Q: The target is the bacterial DNA-binding protein HU-beta: MNKAELIEAIADAANLTKADAGRALDAVIDAITDALKKGDTVSLVGFGSFAVKERAERQGRNPQTGDSITIKAAKIPSFKCGKALKDAVN

The starting minibinder is: SSSSKAEAVIVIAIIDSVIAAFVLKSGKASIETVDELIREIEKTIKALEEAEKEASEEDRRIIRRLLQSMRSNLENLRRLKRRLQS

In silico complex, binder last:
């Protein structure tokens, strides 16, 4: 399923035009992105939640040289499936 | 935008509508999940009705279409709940 096909599904489900559904999809993506940037979660009843997991900075080794290297901390977006979604795919 | 009450409710209603369509298509959600979604949709319908009173013409058009679909989803979810209880 590509973006255009997803937009058609949203339009049908929400009773919107494809243009309105397209703007809505972009707004949802932006809203989730902005919330996660702030360290907030996004919880969608019946579907699941989006959150950020943090990977701490740590030390490693270059396997070819043996030199110590710093592995930077990172924020990793994640999704936790809700019960309705788990049930639906099984 | 976070400054418009109508815009925030519209986004919520779109998300609820997509989730409702997903749950209805699958038919496998638990009664608890269906109940939770029914309550969410009831709240969103009420919020849309309040937002419609003060919304711009453009937002009002979108709200009316969403209300039509949300009310249909609510009825279909209530029907699904009855099937799951049998």
């Amino acid at each position: 399923m590509n973006k255009a096909e997803l937009i058609e599904a949203i339009a049908d489900a929400a009773n919107l035009t494809k243009a309105d559904a397209g703007r809505a999809l972009d707004a949802v993506i932006d809203a989730i992105t902005d919330a996660l940037k702030k360290g907030d979660t996004v919880s969608l009843v019946g579907f699941g939640s989006f959150a950020v997991k943090e990977r701490a900075e740590r030390q490693g080794r270059n396997p070819q040289t043996g030199d110590s290297i710093t592995i930077k901390a990172a924020k990793i977006p994640s999704f936790k499936c809700g019960k309705a979604l788990k049930d639906a795919v099984n | 935008s976070s400054s418009s009450k109508a815009e925030a409710v519209i986004v919520i209603a779109i998300i609820d509508s997509v989730i409702a369509a997903f749950v209805l298509k699958s038919g496998k959600a638990s009664i608890e999940t269906v109940d939770e979604l029914i309550r969410e949709i009831e709240k969103t319908i009420k919020a849309l009705e309040e937002a419609e009173k003060e919304a711009s013409e453009e937002d009002r058009r979108i709200i009316r279409r969403l209300l039509q679909s949300m009310r249909s989803n609510l009825e279909n979810l209530r029907r699904l709940k009855r099937r799951l209880q049998s």

A: All structures and binding outcomes here are computed estimates, and none has been measured.

Q: What does I19F, in the binder's first helix, do?

A: It is predicted to weaken binding, so the starting design remains the incumbent. I19 lies against the target's L44, G46 and F47. Phenylalanine yields no reliable bound arrangement, perhaps because its rigid ring is too bulky there.

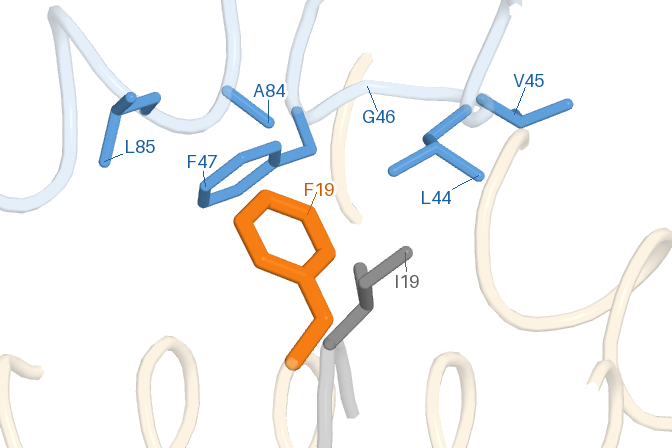
I19F near target L44 to F47, A84 and L85, with the old side chain gray, the new one orange and target residues blue. Each close-up shows one of several predicted models, with close polar atoms joined by dashes; the description keeps to bonds found in a majority of the models.

Q: And S30Y, in a binder loop?

A: Predicted binding is about the same, and the incumbent stays. Serine only grazes target K83, whereas tyrosine rests against it. Meanwhile, binder I19 loses touch with target L44, which may offset the added contact.

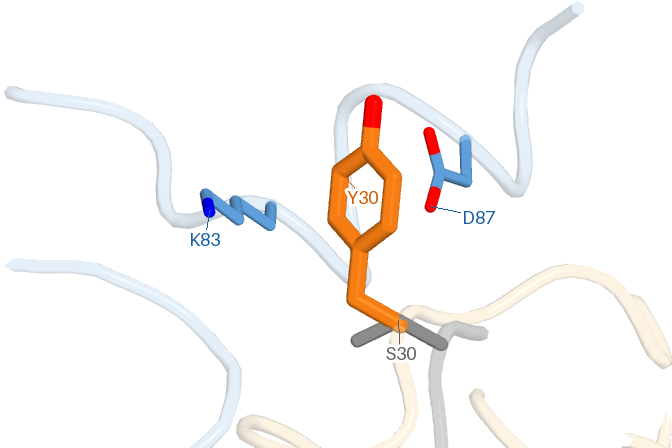
S30Y beside target K83 and D87.

Q: How does I19D+A29R+E36V+I62N fare?

A: It is expected to hurt and is dropped. No convincing complex emerges. Aspartate puts a charge where I19 meets the target's nonpolar L44 and F47, and asparagine replaces the isoleucine lying against target D20. A29 and E36 only brush the target. The charge at 19 is a plausible cause, but no substitution is isolated.

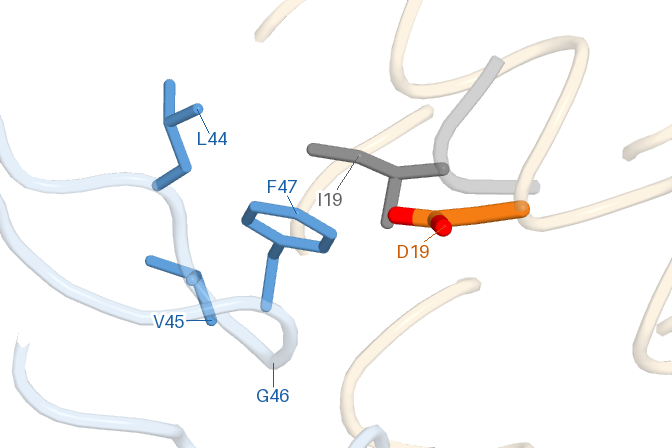
I19D with target L44, V45, G46 and F47.

Q: What about E40V, in the second helix?

A: The prediction is essentially unchanged, so it is not kept. Valine settles against target V45, which glutamate hardly reaches. That is a natural nonpolar pairing, but binder I19 loses its contacts with target L44 and G46, possibly cancelling any benefit.

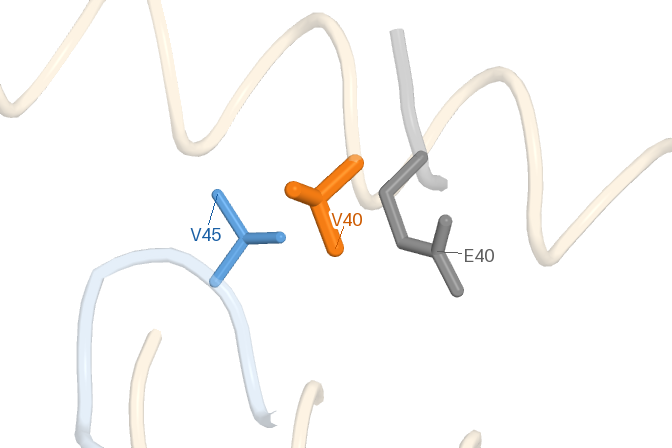
E40V next to target V45.

Q: What happens with I14V, in the first helix?

A: It is predicted to bind better and becomes the incumbent. I14 touches the target's L16 and A24, while valine, one carbon smaller, keeps only A24. The contacts alone don't explain the gain, though a smaller side chain may let the helix sit more comfortably.

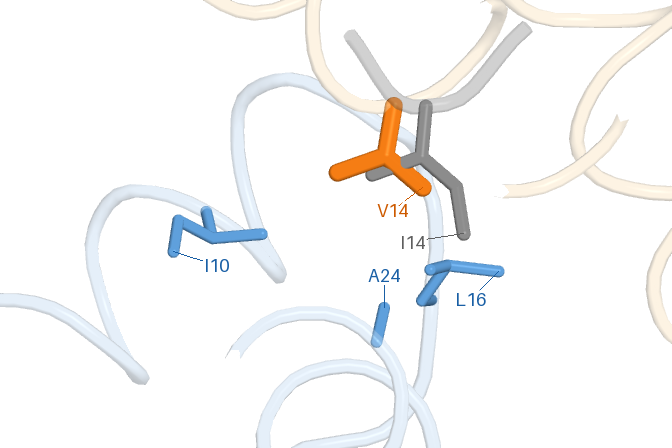
I14V among target I10, L16 and A24.

Q: And I19H+S26A+E58D+R65W?

A: A large predicted loss, and the set is discarded. In the incumbent, I19 contacts target G46 and F47, S26 meets target A88, and E58 skims target R23. R65 hydrogen-bonds to target N15 and leans on N15 and L16. The variant has no dependable bound structure. A ring at 19 and the loss of arginine's flexible hydrogen-bond donor are both suspects, but their effects cannot be separated.

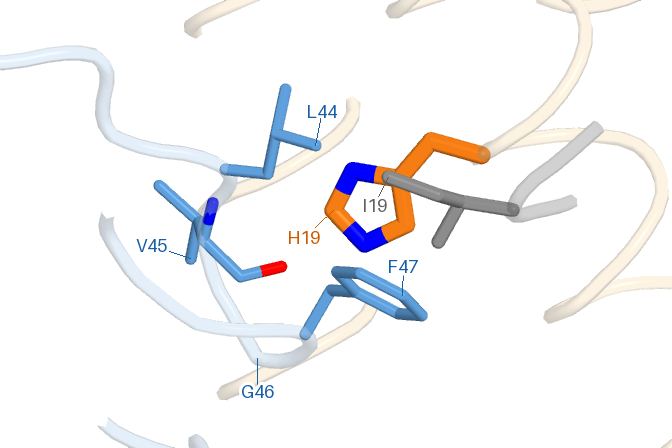
I19H alongside target L44, V45, G46 and F47.

Q: What does S69A do in the third helix?

A: It is predicted to strengthen binding and joins V14 in the incumbent. Serine hydrogen-bonds to the backbone of target A14, whereas alanine makes a nonpolar contact with that residue. Alanine favors helices and has no hydroxyl to strip of water, which may outweigh the lost bond.

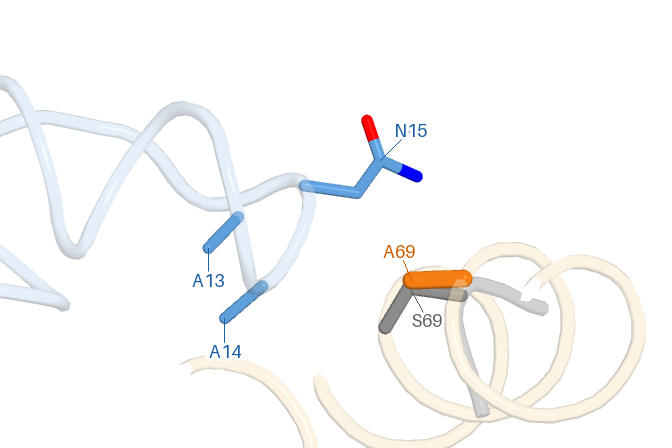
S69A facing target A13, A14 and N15.

Q: And R65A, one helical turn away?

A: This one is expected to hurt, so arginine stays. Alanine still touches target N15 and bonds to it through the binder's backbone, but arginine's side-chain hydrogen bond to the N15 backbone disappears. Binder Q68 also loses its bond to N15, and binder E40 its contact with target V45. Arginine probably helps organize the polar contacts around this target loop.

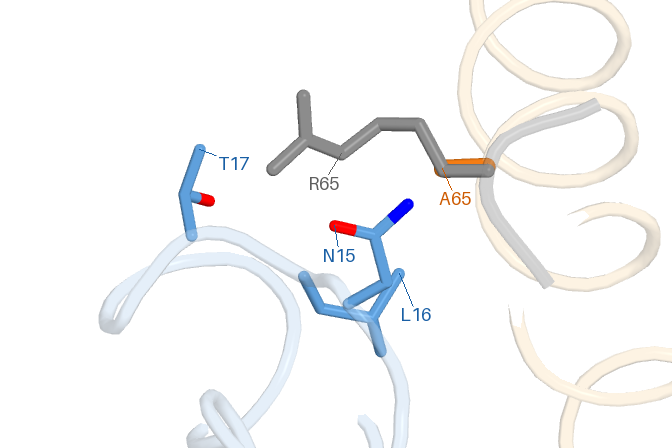
R65A by target N15, L16 and T17.

Q: What comes of S17E+S30E+L37Q?

A: It is predicted to bind far worse and is set aside, with no trustworthy complex to inspect. S17 sits against target A14, where a long, charged glutamate may not fit. S30 lies at the edge of target K83 and D87, and L37 at the edge of target V45. Losing that leucine could also loosen the binder's fold, so the cause remains open.

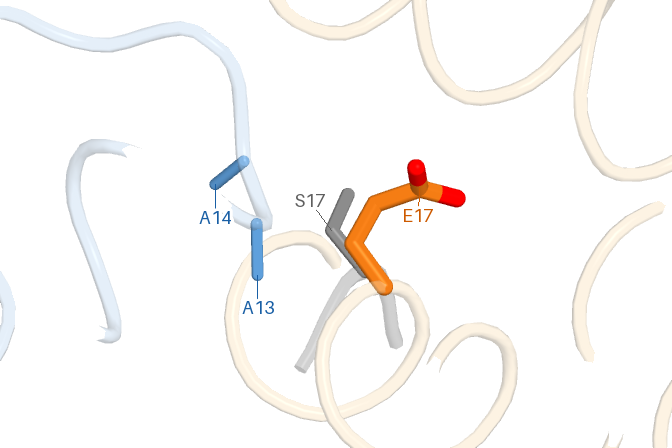
S17E near target A13 and A14.

Q: How about I15M+V23I+E75R?

A: A large predicted gain, and all three enter the incumbent. M15 meets the target's V28 and L44 just as isoleucine does, and its flexible chain may fit them better. I23 lightly touches target V45 as well as A84, while position 75 has no lasting target contact before or after.

Elsewhere, binder V11, I19 and L37 gain contacts with target A27, L44 and V45, respectively. Binder I19, S26 and K28 lose contacts with target G46, A88 and N90, respectively. This suggests a shift in nonpolar packing, though no single substitution can take the credit.

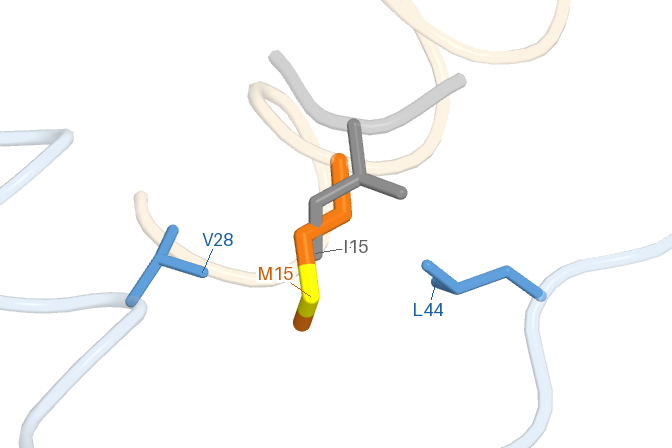
I15M with target V28 and L44.

Q: What does S2P+I19N+I31V give?

A: Little predicted difference, so the incumbent stands. Positions 2 and 31 make no stable contact with the target. N19 keeps isoleucine's contacts with target L44 and V45, gives up F47, and hydrogen-bonds to the V45 backbone. Binder F22 loses target A88. The new bond may compensate for lost packing, so position 19 apparently need not be strictly nonpolar.

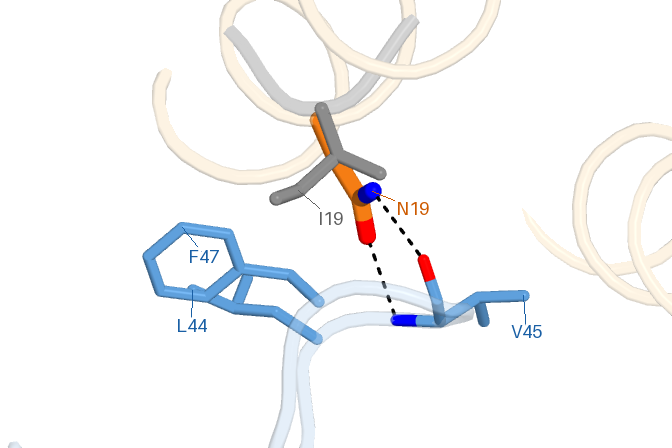
I19N against target L44, V45 and F47.

Q: And A21G+I23M+L37S+N73G?

A: It is predicted to weaken binding greatly and is not carried forward. No bound arrangement is reliable. L37 had rested on target V45, while A21 and N73 only skimmed target A13, and I23 target V45 and A84. Glycines tend to destabilize helices, and serine removes leucine's nonpolar bulk, so both fold and interface may suffer.

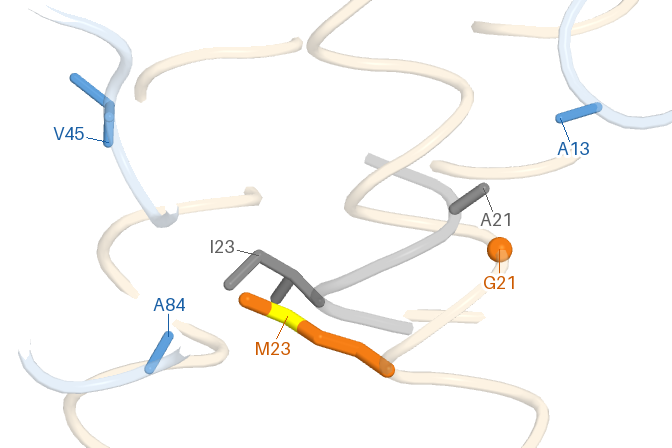
I23M and A21G with target A13, V45 and A84.

Q: How does E7R+I31V+S72R+N73H do?

A: It is expected to help, and the set is adopted. H73 hydrogen-bonds to the backbone of target A13, which asparagine only grazes. R72 comes just within reach of target D12 and A13, where serine has no steady contact. Positions 7 and 31 stay off the interface. The histidine bond is an appealing explanation, but it is not tested alone.

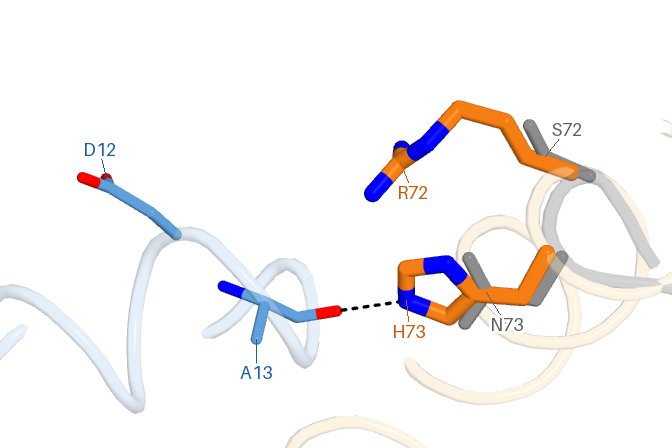
N73H and S72R beside target D12 and A13.

Q: What about F22I, in the first helix?

A: A predicted loss, so phenylalanine is retained. F22 spans the target's F47, A84, L85 and A88, whereas isoleucine scarcely reaches A88. Contacts shuffle elsewhere: binder I19 trades target L44 for G46, binder S26 and T33 gain contacts, and binder L37 and R65 lose some. The broad ring seems to fill a nonpolar hollow that isoleucine cannot.

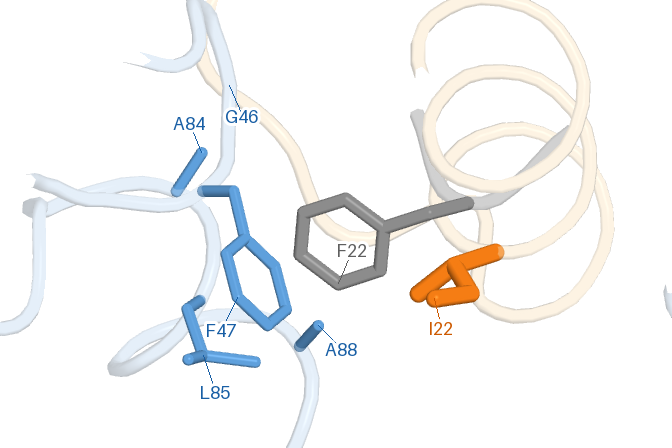
F22I among target G46, F47, A84, L85 and A88.

Q: And E36R, in the second helix?

A: Predicted binding holds about level, and E36 stays. Both side chains lie against target V45, probably through their carbon stems, which would explain why reversing the charge matters little. Binder R65 loses its contact with target L16.

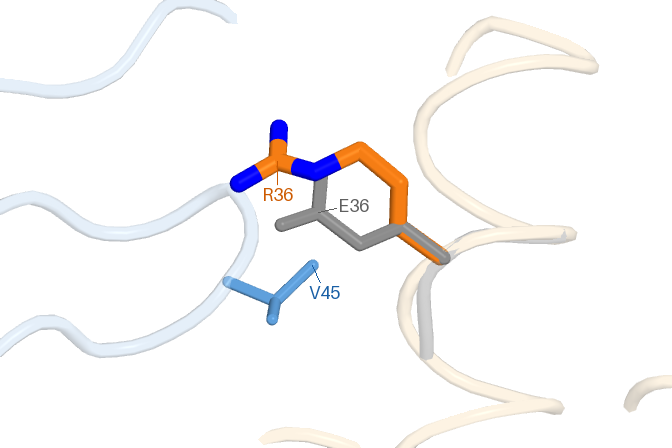
E36R next to target V45.

Q: What does R72V do, in the third helix?

A: It is expected to make little difference and is not kept. Valine gives up arginine's faint contact with target D12 and A13, suggesting that this contact adds little to the earlier gain.

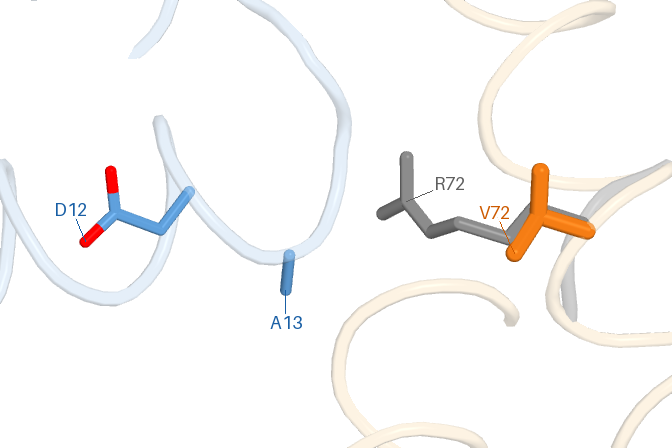
R72V near target D12 and A13.

Q: Which design is best overall?

A: The incumbent carrying E7R+I14V+I15M+V23I+I31V+S69A+S72R+N73H+E75R. It is predicted to bind far better than the starting design, and its modelled interface is confident.

Its sequence is: SSSSKARAVIVIAVMDSVIAAFILKSGKASVETVDELIREIEKTIKALEEAEKEASEEDRRIIRRLLQAMRRHLRNLRRLKRRLQS

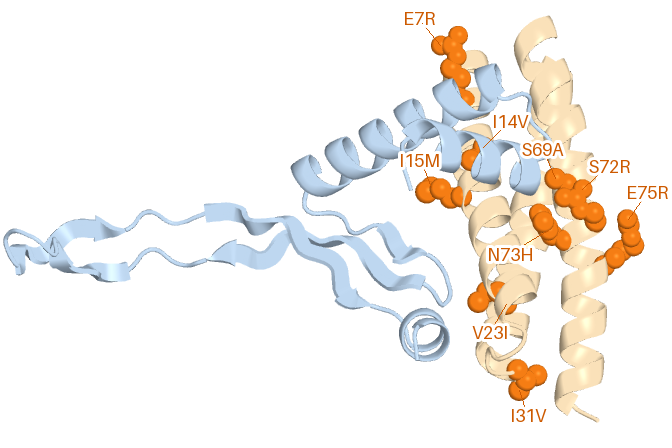
The final complex, with the target pale blue, the binder pale orange and side chains that differ from the start as orange spheres.

Q: What does this target want from a binder?

A: The predictions favor a mostly nonpolar first helix with carefully sized side chains. Binder V11, V14, M15 and V18 cover the target's I10, A24, A27, V28 and L44, with valine preferred to isoleucine at 14. Position 22 favors a broad ring over isoleucine against target F47, A84, L85 and A88. Position 19 suits a medium-sized, uncharged side chain: isoleucine, or possibly asparagine bonding to the target's backbone. From the second helix, binder L37 and the stem of E36 meet target V45.

On the third helix, the predictions favor alanine at 69 against target A14 and arginine at 65, which bonds to target N15 alongside binder Q68. H73 adds a bond to target A13, though its own contribution is uncertain.

Avoid phenylalanine at 19 and shrinking F22 or R65. Evidence from combined substitutions also cautions against aspartate or histidine at 19, glutamate at 17, polar residues at 37 and glycines within helices. Added contact at 30 or 40, reversed charge at 36 and the choice of side chain at 72 bring little predicted change.